# Minibinder mutants against bacterial ribulose-phosphate 3-epimerase

The target was bacterial ribulose-phosphate 3-epimerase.

Target sequence: MAGKISPSMMCVDFRRLEESVRAMEQAGVEYLHFDIMDGHFVPNFTLGPDFISCVREMTNIPFDYHLMVERPELLLSVFDIRKGDIVTVHQEASIHLQRTLQQIRDMGARPSVALNPATPVYALDEVMDDLELVLIMTVNPGFAGQKLVPSTIRKIAGLKERLRAGGHSHVEIEVDGNVSWDNAAKMRHAGADIFVAGTSSVFRKDEDIQALLAKFRSCIA

Starting binder sequence: GWRAALSRALDEISPRYGLNDPYALLELYQVFLFNYQKEGLDIEEALARVRARGREIAEERARAARS

Predicted structure:
Amino acid sequence: MAGKISPSMMCVDFRRLEESVRAMEQAGVEYLHFDIMDGHFVPNFTLGPDFISCVREMTNIPFDYHLMVERPELLLSVFDIRKGDIVTVHQEASIHLQRTLQQIRDMGARPSVALNPATPVYALDEVMDDLELVLIMTVNPGFAGQKLVPSTIRKIAGLKERLRAGGHSHVEIEVDGNVSWDNAAKMRHAGADIFVAGTSSVFRKDEDIQALLAKFRSCIA
Amino acid sequence: GWRAALSRALDEISPRYGLNDPYALLELYQVFLFNYQKEGLDIEEALARVRARGREIAEERARAARS
Repeated sequence: MAGKISPSMMCVDFRRLEESVRAMEQAGVEYLHFDIMDGHFVPNFTLGPDFISCVREMTNIPFDYHLMVERPELLLSVFDIRKGDIVTVHQEASIHLQRTLQQIRDMGARPSVALNPATPVYALDEVMDDLELVLIMTVNPGFAGQKLVPSTIRKIAGLKERLRAGGHSHVEIEVDGNVSWDNAAKMRHAGADIFVAGTSSVFRKDEDIQALLAKFRSCIA
Repeated sequence: GWRAALSRALDEISPRYGLNDPYALLELYQVFLFNYQKEGLDIEEALARVRARGREIAEERARAARS
């Protein structure tokens, strides 16, 4: 199975939003990644529901929601979540994680949980049946330009084996944070399936995004 | 339509005020959407709000840079 790309919508040139979405669509990206930040869970504030609805009108690409928010269960109804979308909540923000994952599934979306670098994979042992994806943060959330936290590569591999051994090999592993060409190849080798692509690889000034996406595809084959 | 009008306005605002980063451009995009789609202003009124906000961001950044 080839690796899948979820380009970060925070990295697009918003003066050319439609053109960017069409270029990513033409390149066959599997998801569009939306970072939702509330200024509480992370010290930043980004993409609102009106902007996301605007992009929904431009494309049929499924959305990959990353809720970096406190009380994510309160925000699920705010967004136009559709069948086939990924909805990721953070384990560290989810007091009633199992219930929230079930709610996401009941909406027809793919339930996913994110782990910050310090959070161990065993935190998910009691909800493996409720998941379709796990997002491994390879940097701490909320800041751009961070270096890869090296232990997270081992965490990807450890999670892959834990899923296999527990009979959950259908659960996909997503990675987000400094996903450069070299890092993406290492993450892929460790068992990652879905790659959040940003400024470390496919969003580069004065370069053709089609060519950069093609290069990225070769790194995660 | 409004997408082309907004794109042209952002092309004017960006170099005029030095606002080429994703955070400023996204904020301006969302100001347009709020005023046009939710508040029901016409395109020109919504763009006037975008231009005003662009100027405010530039003034805020200039003030912070002098601190």

All structures and outcomes here were predicted by computation, and none was checked by experiment.

## 1. Y23Q

Y23Q, in the binder's second helix, was predicted to bind more weakly than the starting design. Y23 had rested against target M10, whereas the mutant could not be placed reliably on the target. An aromatic ring probably suited the methionine better than a flexible, polar amide did. The starting design remained the running best.

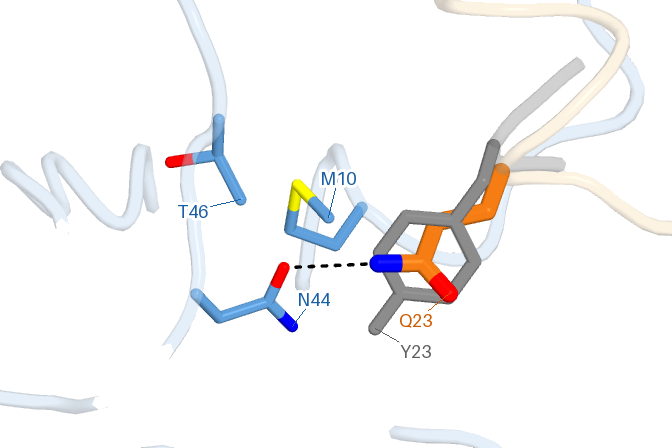
Y23Q near target M10, N44 and T46, with the old side chain in gray, the new one in orange and target residues in blue. Each close-up shows one of several predicted models, with close polar atoms joined by dashes; the text counts only contacts that most of the models share.

## 2. L10Y

With L10Y, in the binder's first helix, predicted affinity was far lower. The leucine had lain against target R15, whose long side chain offers a nonpolar stretch below its charged tip. The mutant had no dependable binding geometry, suggesting that tyrosine could not reproduce leucine's fit. L10 was kept.

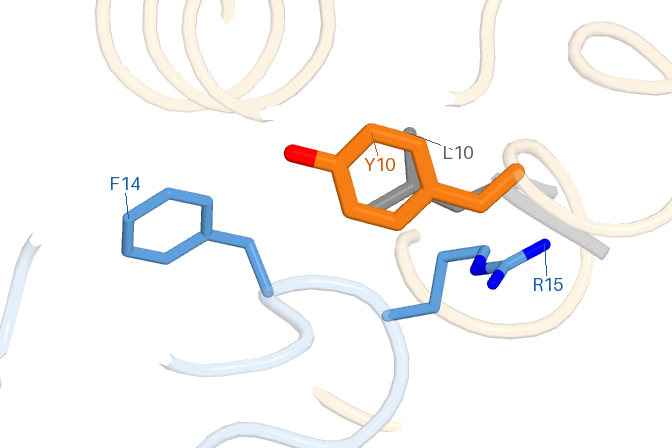
L10Y beside target F14 and R15.

## 3. Q30H

Q30H, in the binder's second helix, came out behind in the prediction. Q30 had hydrogen-bonded to the backbone of target G48 and leaned on target F51, but the mutant's placement was uncertain. Histidine can also form hydrogen bonds, though its rigid ring may have lacked the necessary reach or angle. Glutamine stayed.

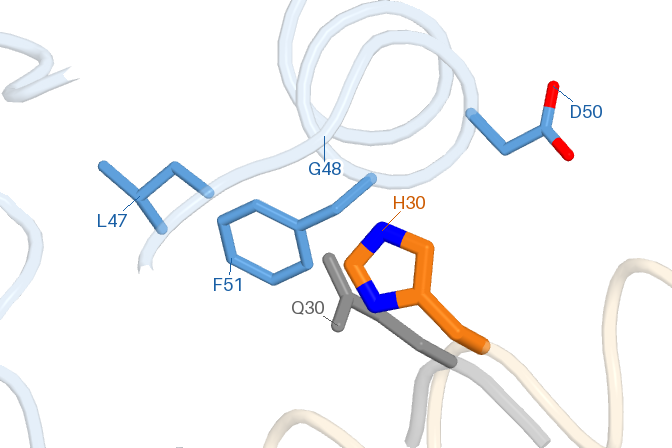
Q30H with target L47, G48, D50 and F51.

## 4. L10N

The L10N mutant was predicted to bind far more weakly and was dropped. Binder L10 had made close contact with target R15, and with asparagine no convincing complex emerged. Since a small polar residue and a large aromatic one both fared badly, the position seemed to depend on leucine's shape and nonpolar character together.

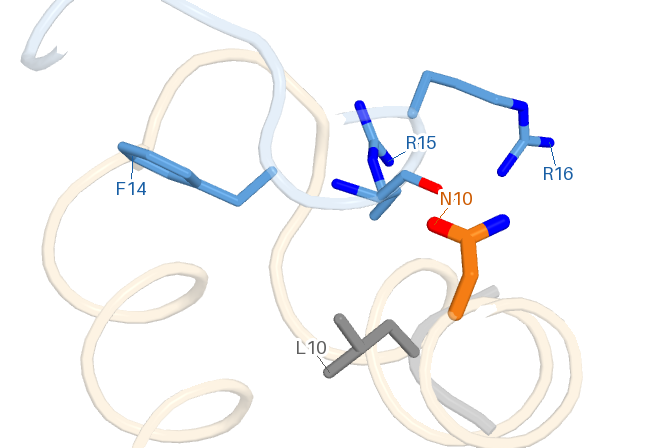
L10N, laid onto the earlier design's pose, near target F14, R15 and R16.

## 5. S7W

S7W, in the binder's first helix, fell far behind the running best in the prediction. S7 had formed hydrogen bonds with target R16 and the backbone of target R15; the mutant found no well-defined position. Tryptophan lacks the hydroxyl and was probably too bulky to sit so near the target's main chain. Serine was retained.

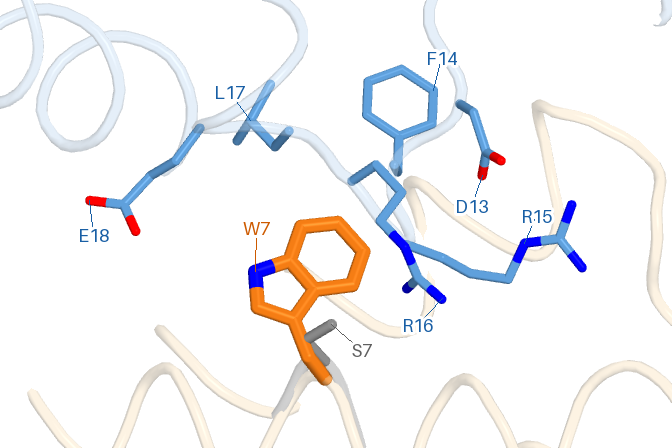
S7W, superimposed on the earlier design's pose, alongside target residues D13 through E18.

## 6. N20D

Predicted affinity was higher with N20D, in the loop between the binder's helices. Asparagine and aspartate both only grazed target R15, so the contacts did not explain the gain. A negative charge near that arginine may have added some longer-range attraction. This mutant became the running best.

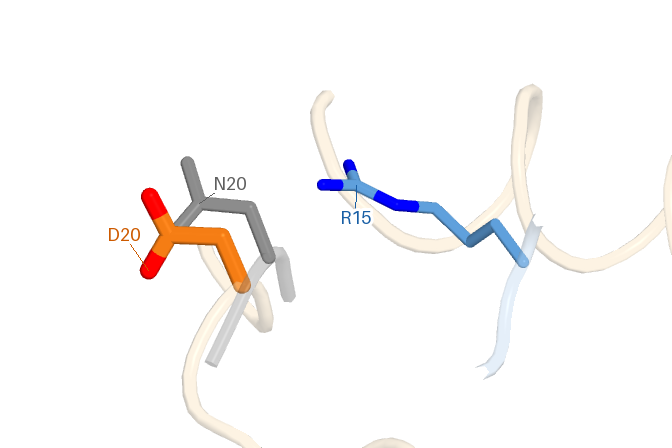
N20D near target R15.

## 7. L33F

Adding L33F, in the binder's second helix, gave a design predicted to bind far more weakly. L33 had nestled against target F51 and C54, while the mutant could not be positioned with confidence. Phenylalanine is also hydrophobic, so the likelier problem was fitting its broad, rigid ring against this target helix. L33 stayed.

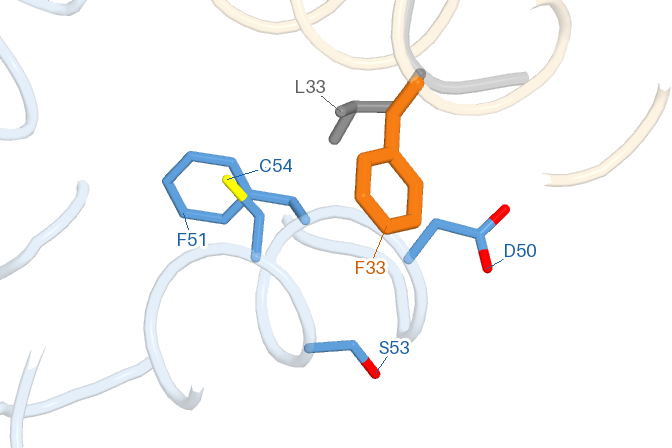
L33F with target D50, F51, S53 and C54.

## 8. K38R

K38R, further along the binder's second helix, came out ahead in the prediction. Arginine preserved the salt bridge to target D50, though not lysine's additional packing against it. Binder L33 meanwhile gained contact with target D50 and lost contact with target C54. Arginine's flat guanidinium group may have paired better with the carboxylate. K38R was carried forward with N20D.

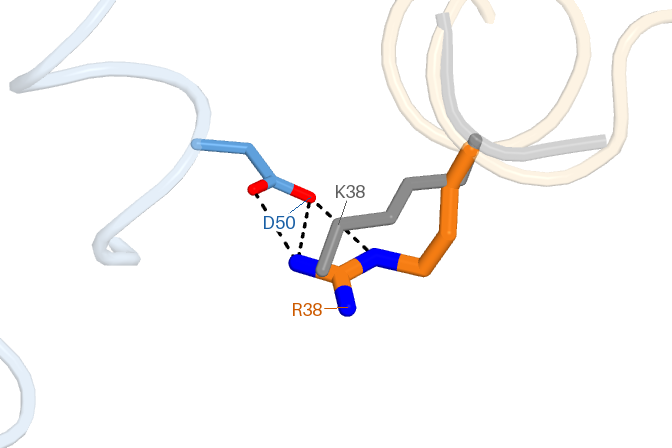
K38R beside target D50.

## 9. L26F

L26F, in the binder's second helix, lowered predicted affinity and was set aside. L26 had sat among target M10, F14, L47 and F51. Phenylalanine reached much the same patch but exchanged target L47 for T46, and binder P22 lost its contact with target F14. The larger ring appeared to disturb the neighboring fit despite its suitably hydrophobic chemistry.

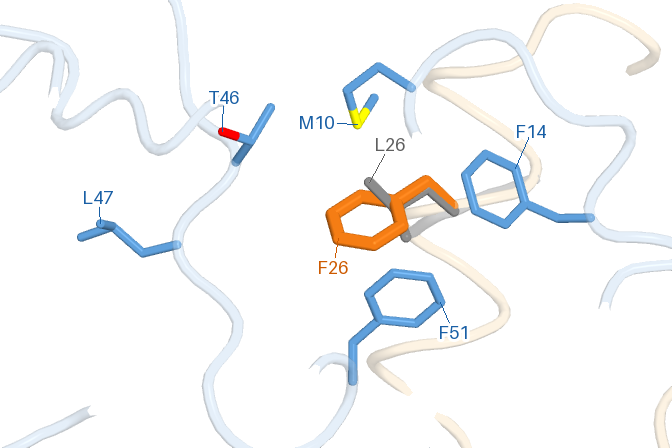
L26F among target M10, F14, T46, L47 and F51.

## 10. L10W

L10W came out far behind in the prediction. The running best held binder L10 against target R15, whereas the mutant gave no trustworthy arrangement of the two proteins. Tryptophan offers ample nonpolar surface, so hydrophobicity alone seemed insufficient without leucine's compact, branched shape. Leucine was again kept.

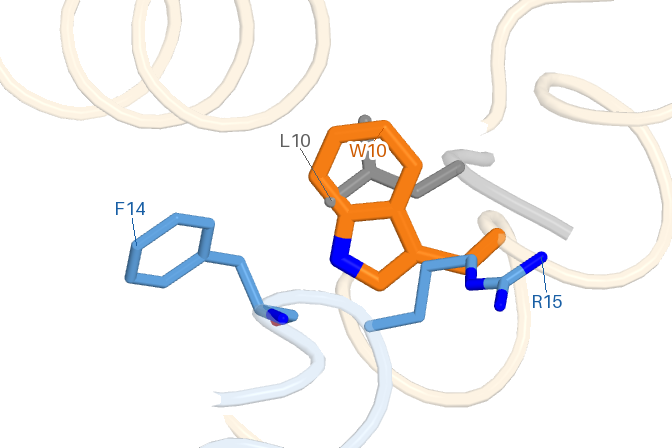
L10W next to target F14 and R15.

## 11. E39Q

Predicted affinity was essentially unchanged by E39Q, in the binder's second helix. Neither glutamate nor glutamine made a lasting contact with the target, which probably explained why removing the charge mattered so little. The mutation was not carried forward.

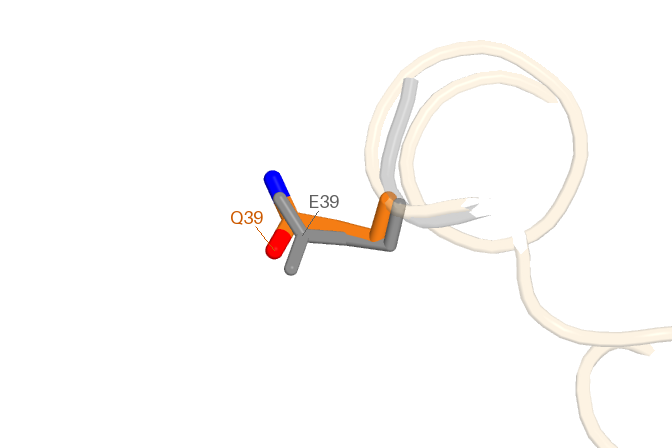
E39Q, with no target residue close enough to be drawn.

## 12. L25Y

With L25Y, in its second helix, the binder was predicted to bind far more weakly. L25 had been tucked against target F14 and R15, and the mutant's binding mode was unresolved. A longer aromatic side chain with a polar tip may have been hard to accommodate against this target loop. L25 was retained.

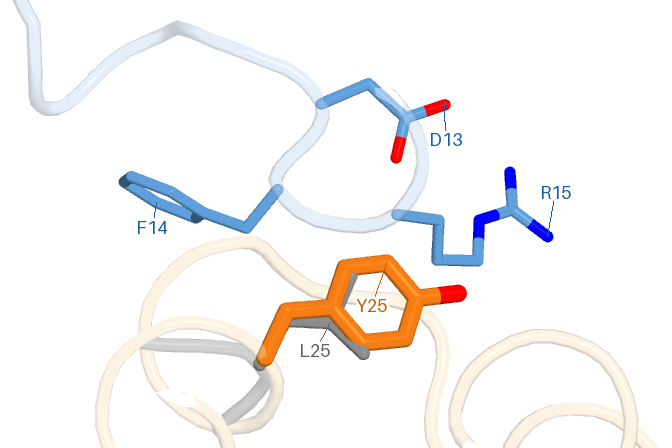
L25Y near target D13, F14 and R15.

## 13. P22I

P22I, early in the binder's second helix, gave a much lower predicted affinity and was discarded. Proline had touched target M10 and F14, but isoleucine held on to M10 alone. Its bulkier, branched side chain may have fitted poorly here, although the lost contact need not account for the whole drop.

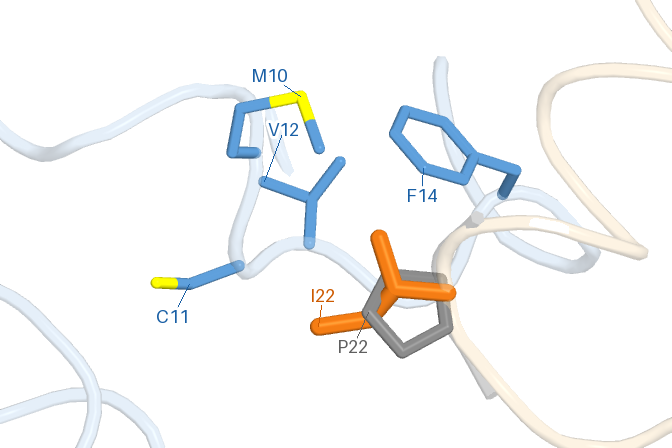
P22I with target M10, C11, V12 and F14.

## 14. P22S

P22S, at the same position, was predicted to bind more tightly. Serine maintained the contact with target F14 and replaced proline's packing against target M10 with a hydrogen bond to that residue's backbone. A small hydroxyl-bearing side chain apparently suited the exposed main chain in a way that proline and isoleucine could not. P22S joined N20D+K38R in the running best.

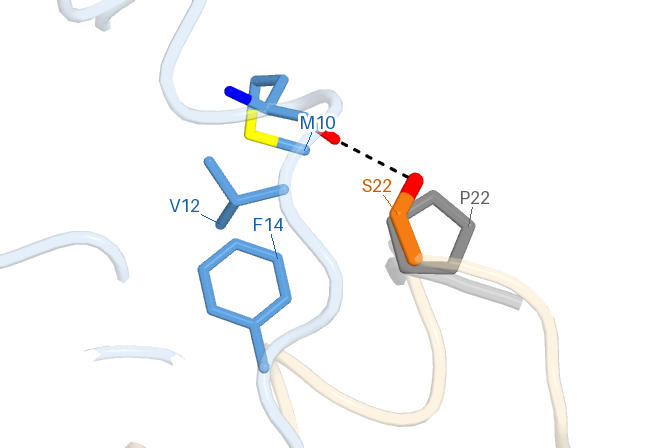
P22S with target M10, V12 and F14.

## 15. L10Y

L10Y, now made on N20D+P22S+K38R, again came out far behind in the prediction. This time tyrosine was modelled against target R15, just as leucine had been, so the contacts did not account for the loss. Touching the same partner was evidently no guarantee of an equally good fit. L10 stayed.

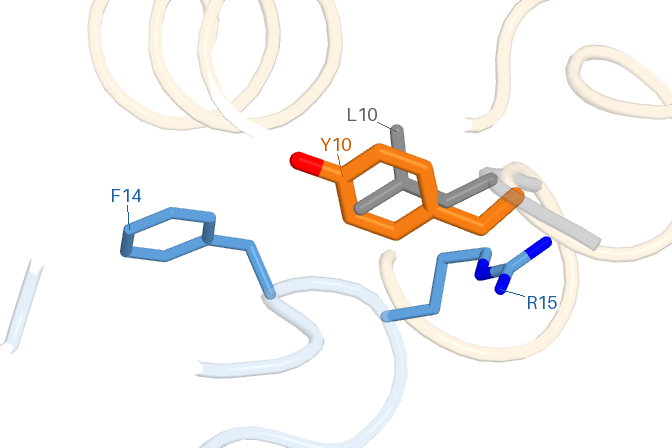
L10Y alongside target F14 and R15.

## 16. R3K

R3K, in the binder's first helix, came out about level in the prediction. R3 had formed a salt bridge with target E57; lysine instead paired with target E18 and lay against target M58. The new interactions may have roughly compensated for the old one. The running best kept R3.

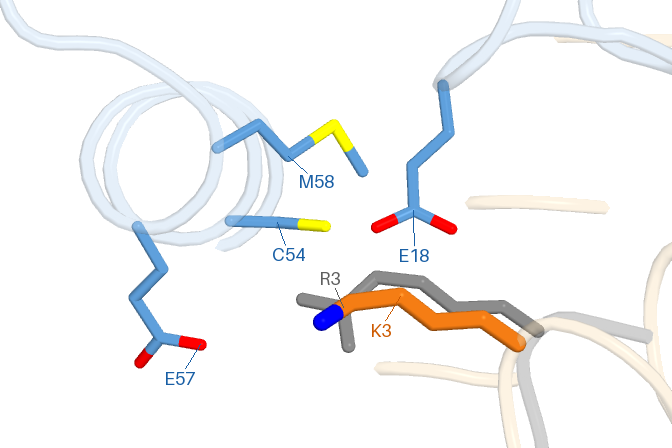
R3K among target E18, C54, E57 and M58.

## 17. R38A

The R38A mutant was predicted to bind more weakly and was not kept. Binder R38 had formed a salt bridge with target D50, which alanine scarcely reached. Binder S22 gained packing against target M10, but this did not make up the difference. The result suggested that the charge pair contributed to predicted affinity.

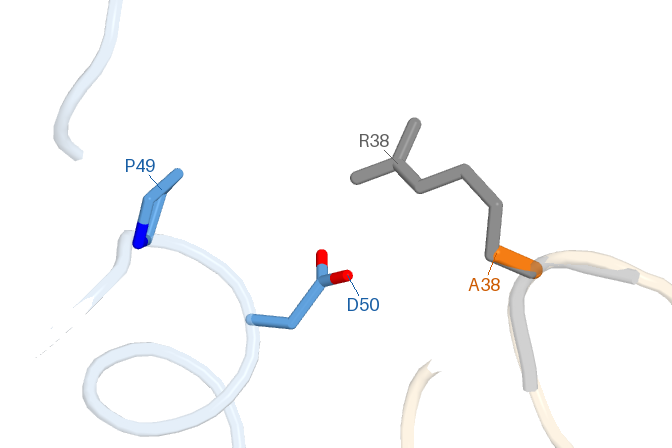
R38A near target P49 and D50.

## The final design

The best design overall was N20D+P22S+K38R. It was predicted to bind far more tightly than the starting design, and its interface was modelled with confidence.

Final binder sequence: GWRAALSRALDEISPRYGLDDSYALLELYQVFLFNYQREGLDIEEALARVRARGREIAEERARAARS

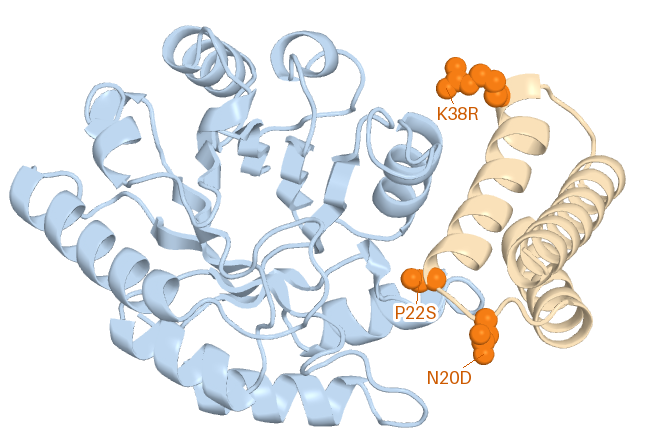
The whole final complex, with the target in pale blue, the binder in pale orange and the side chains of N20D+P22S+K38R as orange spheres.

## What the predictions favored

The predictions favored a closely fitted hydrophobic face on the binder's second helix. Binder Y23, L25, L26, Y29 and L33 together covered target M10, F14, L17, L47 and F51. Leucine was preferred to the aromatic replacements tried at binder positions 25, 26 and 33, while tyrosine was preferred to glutamine at 23. On the first helix, binder L10 lay against target R15 and ranked far above tyrosine, tryptophan and asparagine.

Near the target's backbone, the favored side chains were polar and appropriately sized: binder S7 at target R15, binder S22 at target M10, and binder Q30 at target G48.

Complementary charges were favored too. Opposite target D50, binder position 38 did better with arginine than with lysine or alanine. Position 3 accepted arginine or lysine, each reaching a target glutamate, and aspartate was preferred at binder position 20, near target R15. Binder W2, D11 and S14 met target C54, R16 and R15, respectively, but like binder Y29 they were never varied.

The changes to avoid, according to the predictions, were added bulk at the interface leucines or at binder positions 7 and 22, a small polar residue at 10, loss of the ring at 23, histidine at 30, and removal of the positive side chain at 38.